A lone phenylalanine stands amid the alanines, methionines and charged side chains of this largely helical site. The target is a DUF465 domain-containing protein from Aureimonas, possibly just one domain of it, and the binder is a nanobody. Every structure here is modelled, and every verdict on binding comes from a computed assessment of the interface, with nothing measured.

Target sequence: MGDQEQAALRLQASRLRQEHADFDAAINAMELLGCDRLQIQRMKKKKLAVKDRLQDVEDQIIPDISA

Starting nanobody: QVQLQESGGGLVQPGGSLRLSCTASESISSGILMGWYRQISGKERELVARIIIGPSYMDYSDSVKGRFTITRDNTKNTVYLQMNSLKRGDTAVYYCNAVRDIGGGIEEIWGQGTQVTVSS

Computed backbone of the complex, before any changes:
Amino acid sequence: MGDQEQAALRLQASRLRQEHADFDAAINAMELLGCDRLQIQRMKKKKLAVKDRLQDVEDQIIPDISA
Amino acid sequence: QVQLQESGGGLVQPGGSLRLSCTASESISSGILMGWYRQISGKERELVARIIIGPSYMDYSDSVKGRFTITRDNTKNTVYLQMNSLKRGDTAVYYCNAVRDIGGGIEEIWGQGTQVTVSS
Repeated sequence: MGDQEQAALRLQASRLRQEHADFDAAINAMELLGCDRLQIQRMKKKKLAVKDRLQDVEDQIIPDISA
Repeated sequence: QVQLQESGGGLVQPGGSLRLSCTASESISSGILMGWYRQISGKERELVARIIIGPSYMDYSDSVKGRFTITRDNTKNTVYLQMNSLKRGDTAVYYCNAVRDIGGGIEEIWGQGTQVTVSS
């Protein structure tokens, strides 16, 4: 497991966390505006898929417990 | 206050194409929803296409899937709607819309609309 591979995984995790936050903000806005329920449900499904990918990536990252 | 300006509407024959543009007066942050709605005469305004800025997730109404494409120009605060294979039923006023979080609520912004007419 190389240091370069670990850095790439951490970068990917950071990007996925941002995507998840972006979906969350969009879904909250749609709910407050009373947008179509099926559209909101599709976005919630995508948000869950991003979370699942994030967990898969995080499972491959070696924790830094010295911090 | 963010303002939206649409352009690109007009008259086109069935089967033709048009490209609508929507330019925001300010930079558009990640997590903002932008999109296009349309109002067919005598009907309520309906979603056409929407994009989440950042992940670039796109959603379309069933009536336009495969014919319309929403895209973003990262350098110009602009989203586009490419409309192909236009049908008479696509005749409407098309409105650009943006929704953002302003720290204590939601800001929803609408353009003034641009007419698209599909007719022989």

Numbering runs sequentially along each chain, without an antibody scheme. Initially, the binder's CDR2 residues Ile52, Pro55 and Tyr57 surround that phenylalanine, target Phe23. Binder Arg50 hydrogen-bonds to target Gln39, and binder Asp59 pairs with target Arg42. CDR1 meets target Asp22, Ala26 and Met30, while CDR3 covers target Ala29, Leu32 and Leu33. Each design mutates the best nanobody so far, the working design, and is compared with it.

Leu33Trp/Arg50Asp ranks far worse, and has no reliable pose. Binder Leu33 lay against target Ala26 and Met30, and Arg50 bonded to target Gln39. Tryptophan may be too bulky and aspartate too short, but their effects cannot be separated.

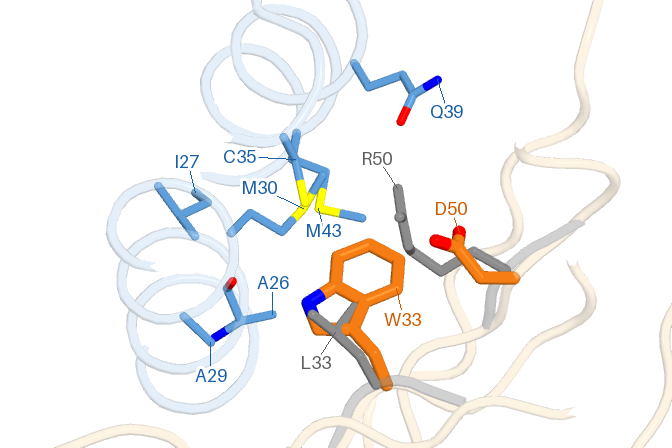
Leu33Trp/Arg50Asp overlaid on the earlier pose near target Ala26, Met30 and Gln39, with old side chains gray, new ones orange and target residues blue. These views use one predicted model apiece and draw its polar contacts as dashes; a bond that most other predictions lack is treated as absent in the text.

With Gly31Ala, predicted affinity rises, and this becomes the working design. The CDR1 glycine grazed target Asp22, Ala25 and Ala26; alanine makes no lasting contact. Binder Ser30 loses its bond to Asp22, but Ile32 settles onto Ala25 and Ala26, and Asp59 onto target Met43. The benefit may come from a repositioned loop.

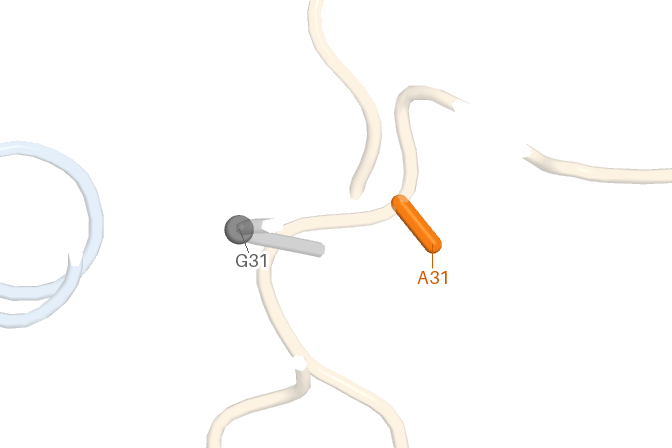
Gly31Ala, with the old binder overlaid on the new pose and no target residue close enough to draw.

Leu33Pro/Arg50His/Gly54Leu is much less likely to bind, by the model. No dependable pose replaces the contacts of binder Leu33 with target Ala26 and Arg50 with target Gln39. Proline could distort the backbone, histidine lacks arginine's reach, and leucine could crowd target Asp22.

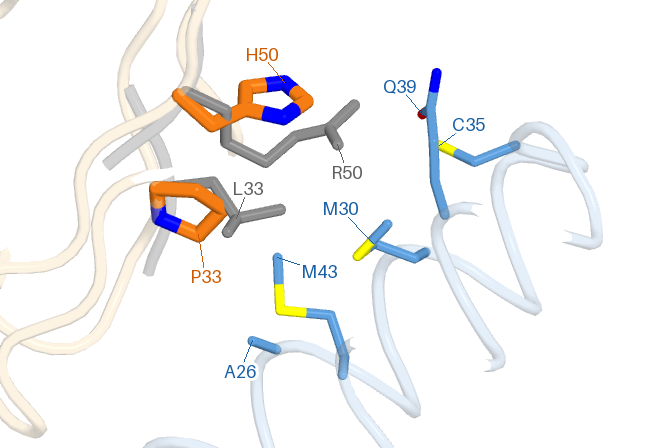
Arg50His and Leu33Pro overlaid on the earlier pose near target Ala26, Met30 and Gln39.

Ile32Arg/Pro55Ile brings a large predicted loss. Arginine retains target Ala25 but loses Ala26, and binder Asp59 leaves target Met43. Isoleucine touches target Glu19, Asp22 and Phe23 just as proline did. A charge may suit the alanine patch poorly, or CDR2 may need proline's rigidity.

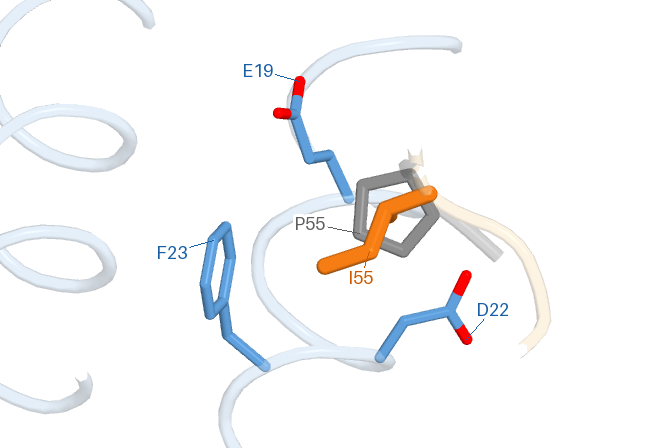
Pro55Ile beside target Glu19, Asp22 and Phe23.

Ile32Val alone ranks lower. Valine, a carbon shorter, keeps target Ala26 but misses Ala25, suggesting that this shallow, nonpolar surface favors isoleucine's reach.

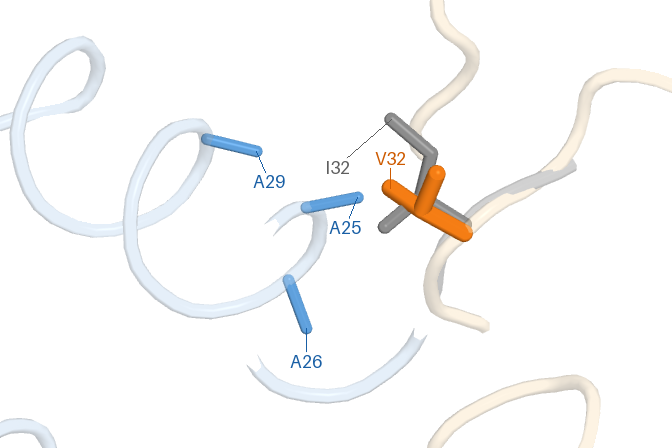
Ile32Val beside target Ala25, Ala26 and Ala29.

Predicted affinity falls sharply with Gly54His/Asp59Phe. Histidine presses on target Asp22, which glycine only brushed. Phenylalanine meets target Met30, Gln39 and Met43 but cannot form the salt bridge to Arg42. Binder Ile32, Leu33 and framework Leu47 also lose target Ala25, Ala26 and Gln39, respectively, so the new packing comes at a price.

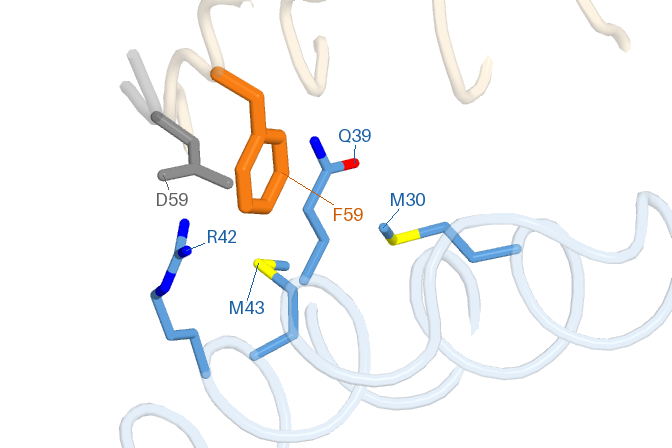
Asp59Phe among target Met30, Gln39, Arg42 and Met43.

Gly54Thr/Tyr57Met ranks far lower, leaving the pose uncertain. Binder Tyr57 spanned target Phe23, Met43 and Lys46, a surface that a flexible methionine may fill less well than a ring. Threonine's added bulk near target Asp22 could equally be responsible.

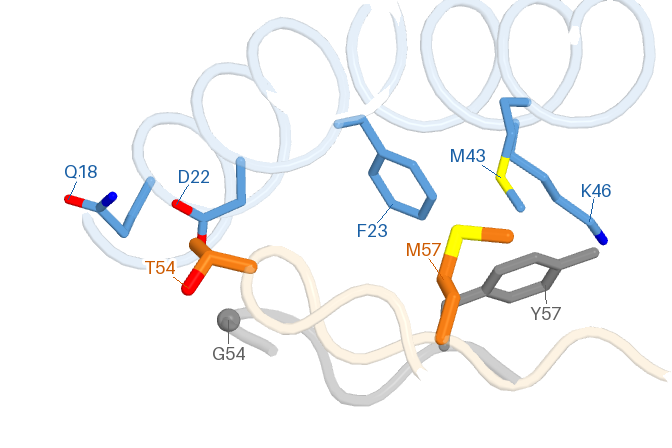
Tyr57Met and Gly54Thr overlaid on the earlier pose near target Asp22, Phe23, Met43 and Lys46.

Arg50Lys/Pro55Asp/Tyr57Met also ranks much worse. Lysine trades the Gln39 hydrogen bond for contact with target Met30. Aspartate loses target Phe23 and sits near the like charge of Asp22, a probable repulsion. Methionine keeps Phe23 but shifts from target Met43 and Lys46 to Glu19. New bonds from binder Asp59 and the Met58 backbone to Lys46 do not compensate.

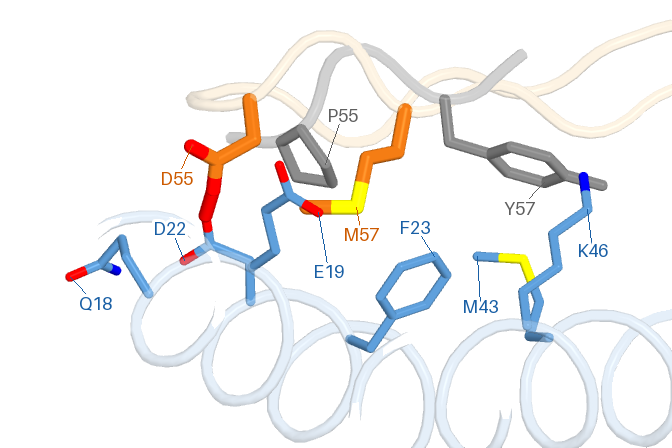
Pro55Asp and Tyr57Met near target Glu19, Asp22, Phe23 and Lys46.

For Ile106Ser, the predicted loss is large. This CDR3 isoleucine covered target Ala29, Leu32 and Leu33, whereas serine only skims the first two. A small polar side chain presumably leaves the hydrophobic patch underfilled.

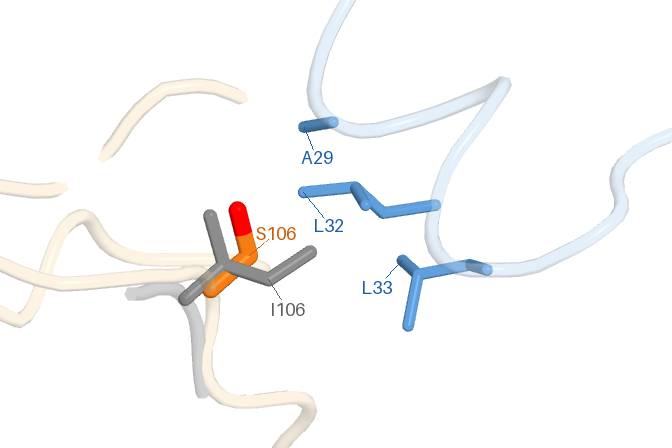
Ile106Ser facing target Ala29, Leu32 and Leu33.

Gly54Ser makes the nanobody far less likely to bind, by the model. Serine gains a hydrogen bond to target Asp22, yet binder Ile32 loses target Ala25 and binder Leu33 loses Ala26. Even a small side chain here may displace the binder, or disfavor a turn that glycine allows.

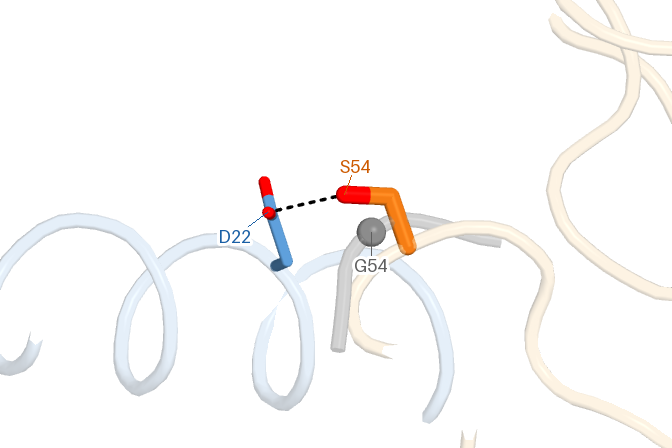
Gly54Ser beside target Asp22.

Gly54Lys/Asp59Gln ranks worse. Lysine rests against target Asp22, while glutamine exchanges the Arg42 salt bridge and Met43 contact for packing and a hydrogen bond with target Gln39. Binder Ile32, Leu33 and Leu47 shed the same contacts as with Gly54His/Asp59Phe. Lysine's complementary charge might explain why the drop is smaller than with serine.

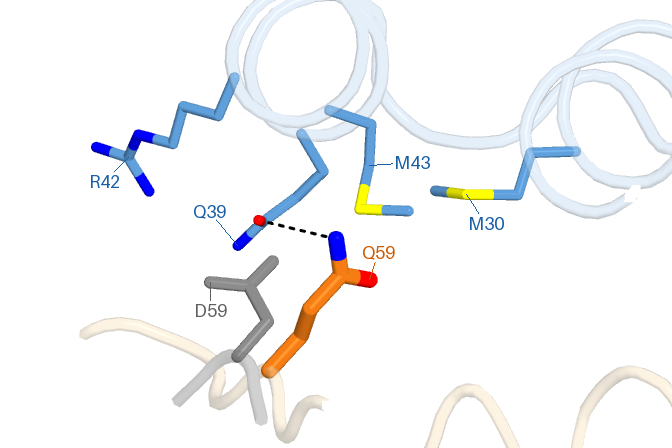
Asp59Gln among target Met30, Gln39, Arg42 and Met43.

Leu33Phe/Ser56Asn yields a predicted gain and is carried forward. Leucine was reaching only target Ala26, whereas phenylalanine also covers Met30, a good partner for an aromatic ring. Position 56 makes no consistent contact before or after. Binder Ile32 loses target Ala25 and Ile52 loses Phe23. The ring is a plausible cause of the gain, but is never tested alone.

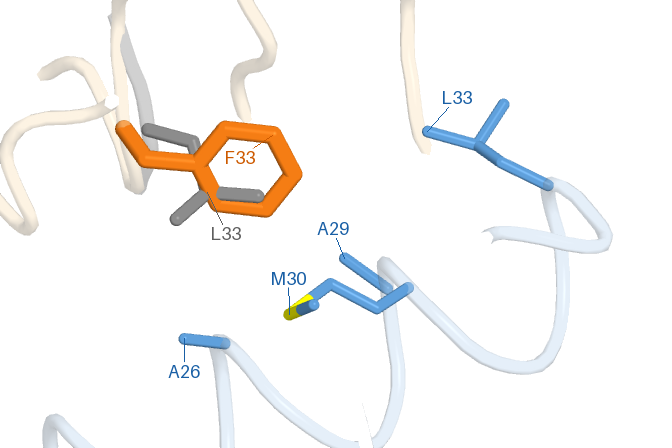
Leu33Phe beside target Ala26, Ala29, Met30 and Leu33.

Under Phe33Val/Arg50Thr/Gly54Ser, predicted affinity drops steeply. Valine still meets target Ala26 and Met30, but threonine scarcely reaches Gln39, which bonds to binder Asp59 instead. Serine again bonds to target Asp22. Since Gly54Ser was costly by itself, this says little about the other mutations.

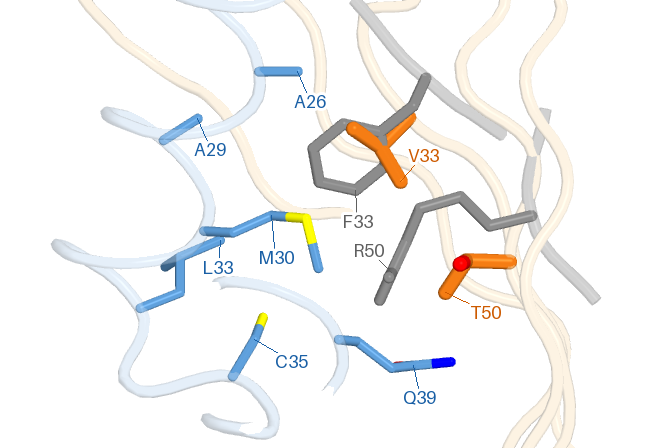
Phe33Val and Arg50Thr near target Ala26, Met30 and Gln39.

Tyr57Ile ranks far lower. Isoleucine touches the same target Phe23, Met43 and Lys46, but its neighbors rearrange: binder Ile52 moves from target Ala26 to Met30, Pro55 loses target Glu19, and Leu47 loses Gln39. Tyrosine's broad ring may set the binder's position in a way that hydrophobicity alone cannot.

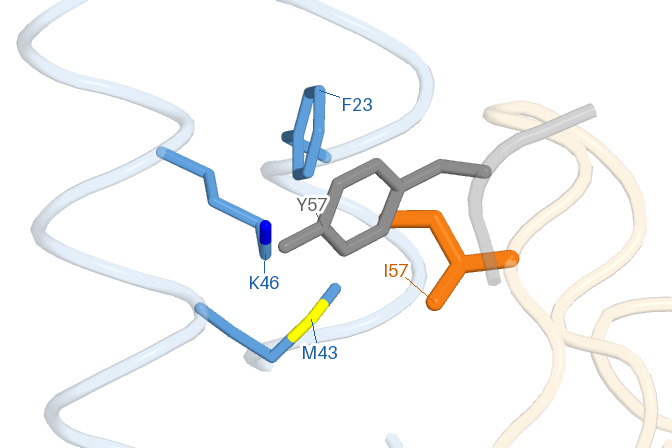
Tyr57Ile beside target Phe23, Met43 and Lys46.

Ala31Phe/Asp101Asn/Glu107Gln ranks higher and becomes the working design. These CDR1 and CDR3 positions have no persistent target contact in either form, and binder Asp59 loses target Met43. The contacts do not explain the improvement, and no single mutation can be credited.

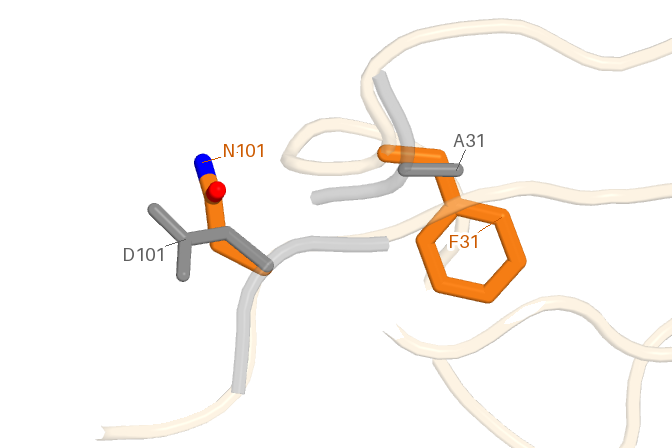
Ala31Phe and Asp101Asn, with no target residue near enough to show.

Ile102Val leaves predicted affinity essentially unchanged and is not kept. Neither side chain at this CDR3 position engages the target steadily, so trimming it probably matters little.

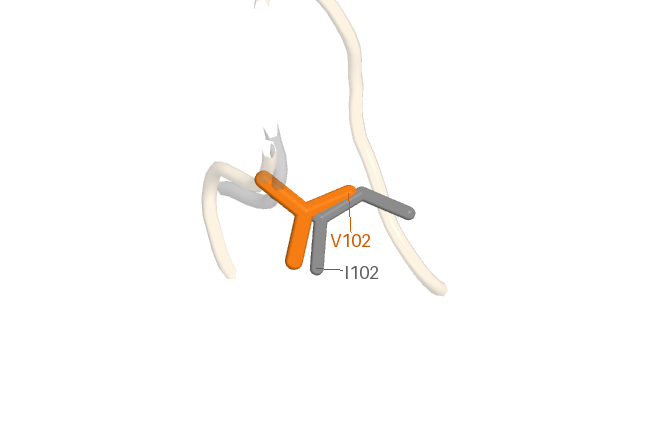
Ile102Val, with no target residue within drawing range.

Gly54Tyr/Asp59Ile incurs a heavy predicted loss. Tyrosine leans on target Asp22, and isoleucine replaces the Arg42 salt bridge with packing against target Gln39 and Met43. Binder Arg50 loses its hydrogen bond, Phe33 shifts from target Ala26 toward Leu33, and binder Lys65 approaches the similarly charged Arg42. The nanobody appears to be pushed out of position.

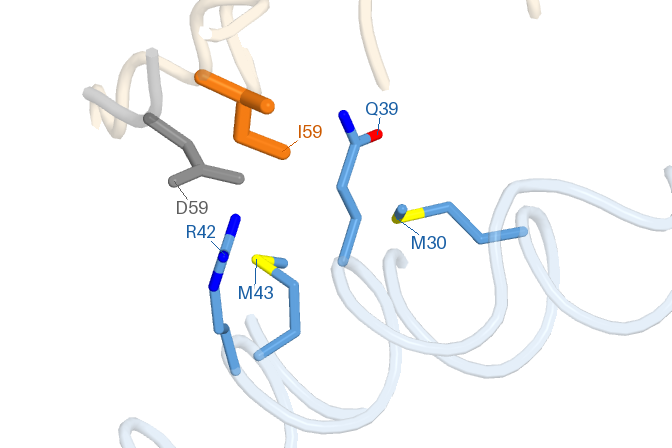
Asp59Ile among target Met30, Gln39, Arg42 and Met43.

Gly105Glu ranks about level, so the working design stands. Both residues stay largely clear of the target, which may be why the charge is tolerated, although neighboring Ile106 loses target Leu32.

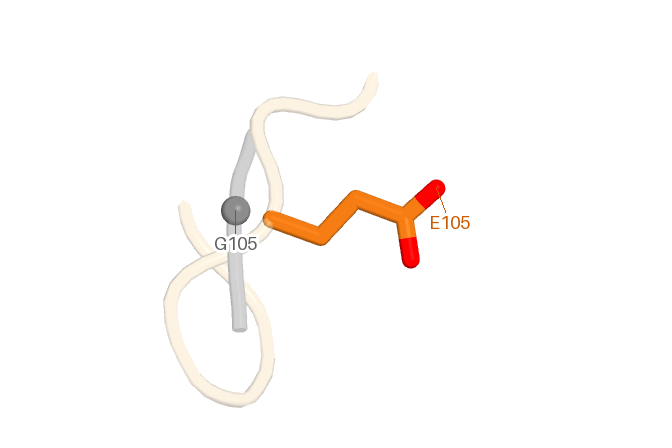
Gly105Glu, with no target residue close enough to draw.

The best design overall carries Gly31Phe/Leu33Phe/Ser56Asn/Asp101Asn/Glu107Gln. It ranks far better than the start, and its interface is predicted with confidence.

Final nanobody: QVQLQESGGGLVQPGGSLRLSCTASESISSFIFMGWYRQISGKERELVARIIIGPNYMDYSDSVKGRFTITRDNTKNTVYLQMNSLKRGDTAVYYCNAVRNIGGGIQEIWGQGTQVTVSS

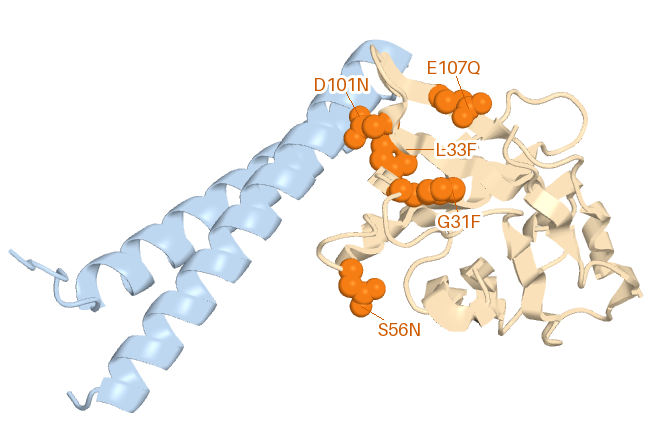
The final complex, with the target pale blue, the binder pale orange and side chains that differ from the start as orange spheres.

The predictions favor a binder that covers this target's nonpolar surface closely. Single mutations support an aromatic Tyr57 against target Phe23, Met43 and Lys46, a bulky hydrophobic Ile106 over target Ala29, Leu32 and Leu33, Ile32 on target Ala25 and Ala26, and glycine at 54. Binder Ile52, Pro55 and Val99 complete the packing, along with Phe33 on target Ala26 and Met30. Arg50 bonding to target Gln39 and Asp59 pairing with target Arg42 also look worth keeping, though positions 33, 50, 55 and 59 are only ever changed alongside others.

The model disfavors any tested side chain at binder position 54, even one that gains a hydrogen bond, as well as smaller replacements at 32, 57 and 106. An acidic residue at 55, near target Asp22, also looks risky. Positions with little direct contact, such as 31, 56, 101 and 107, appear to offer more room for change.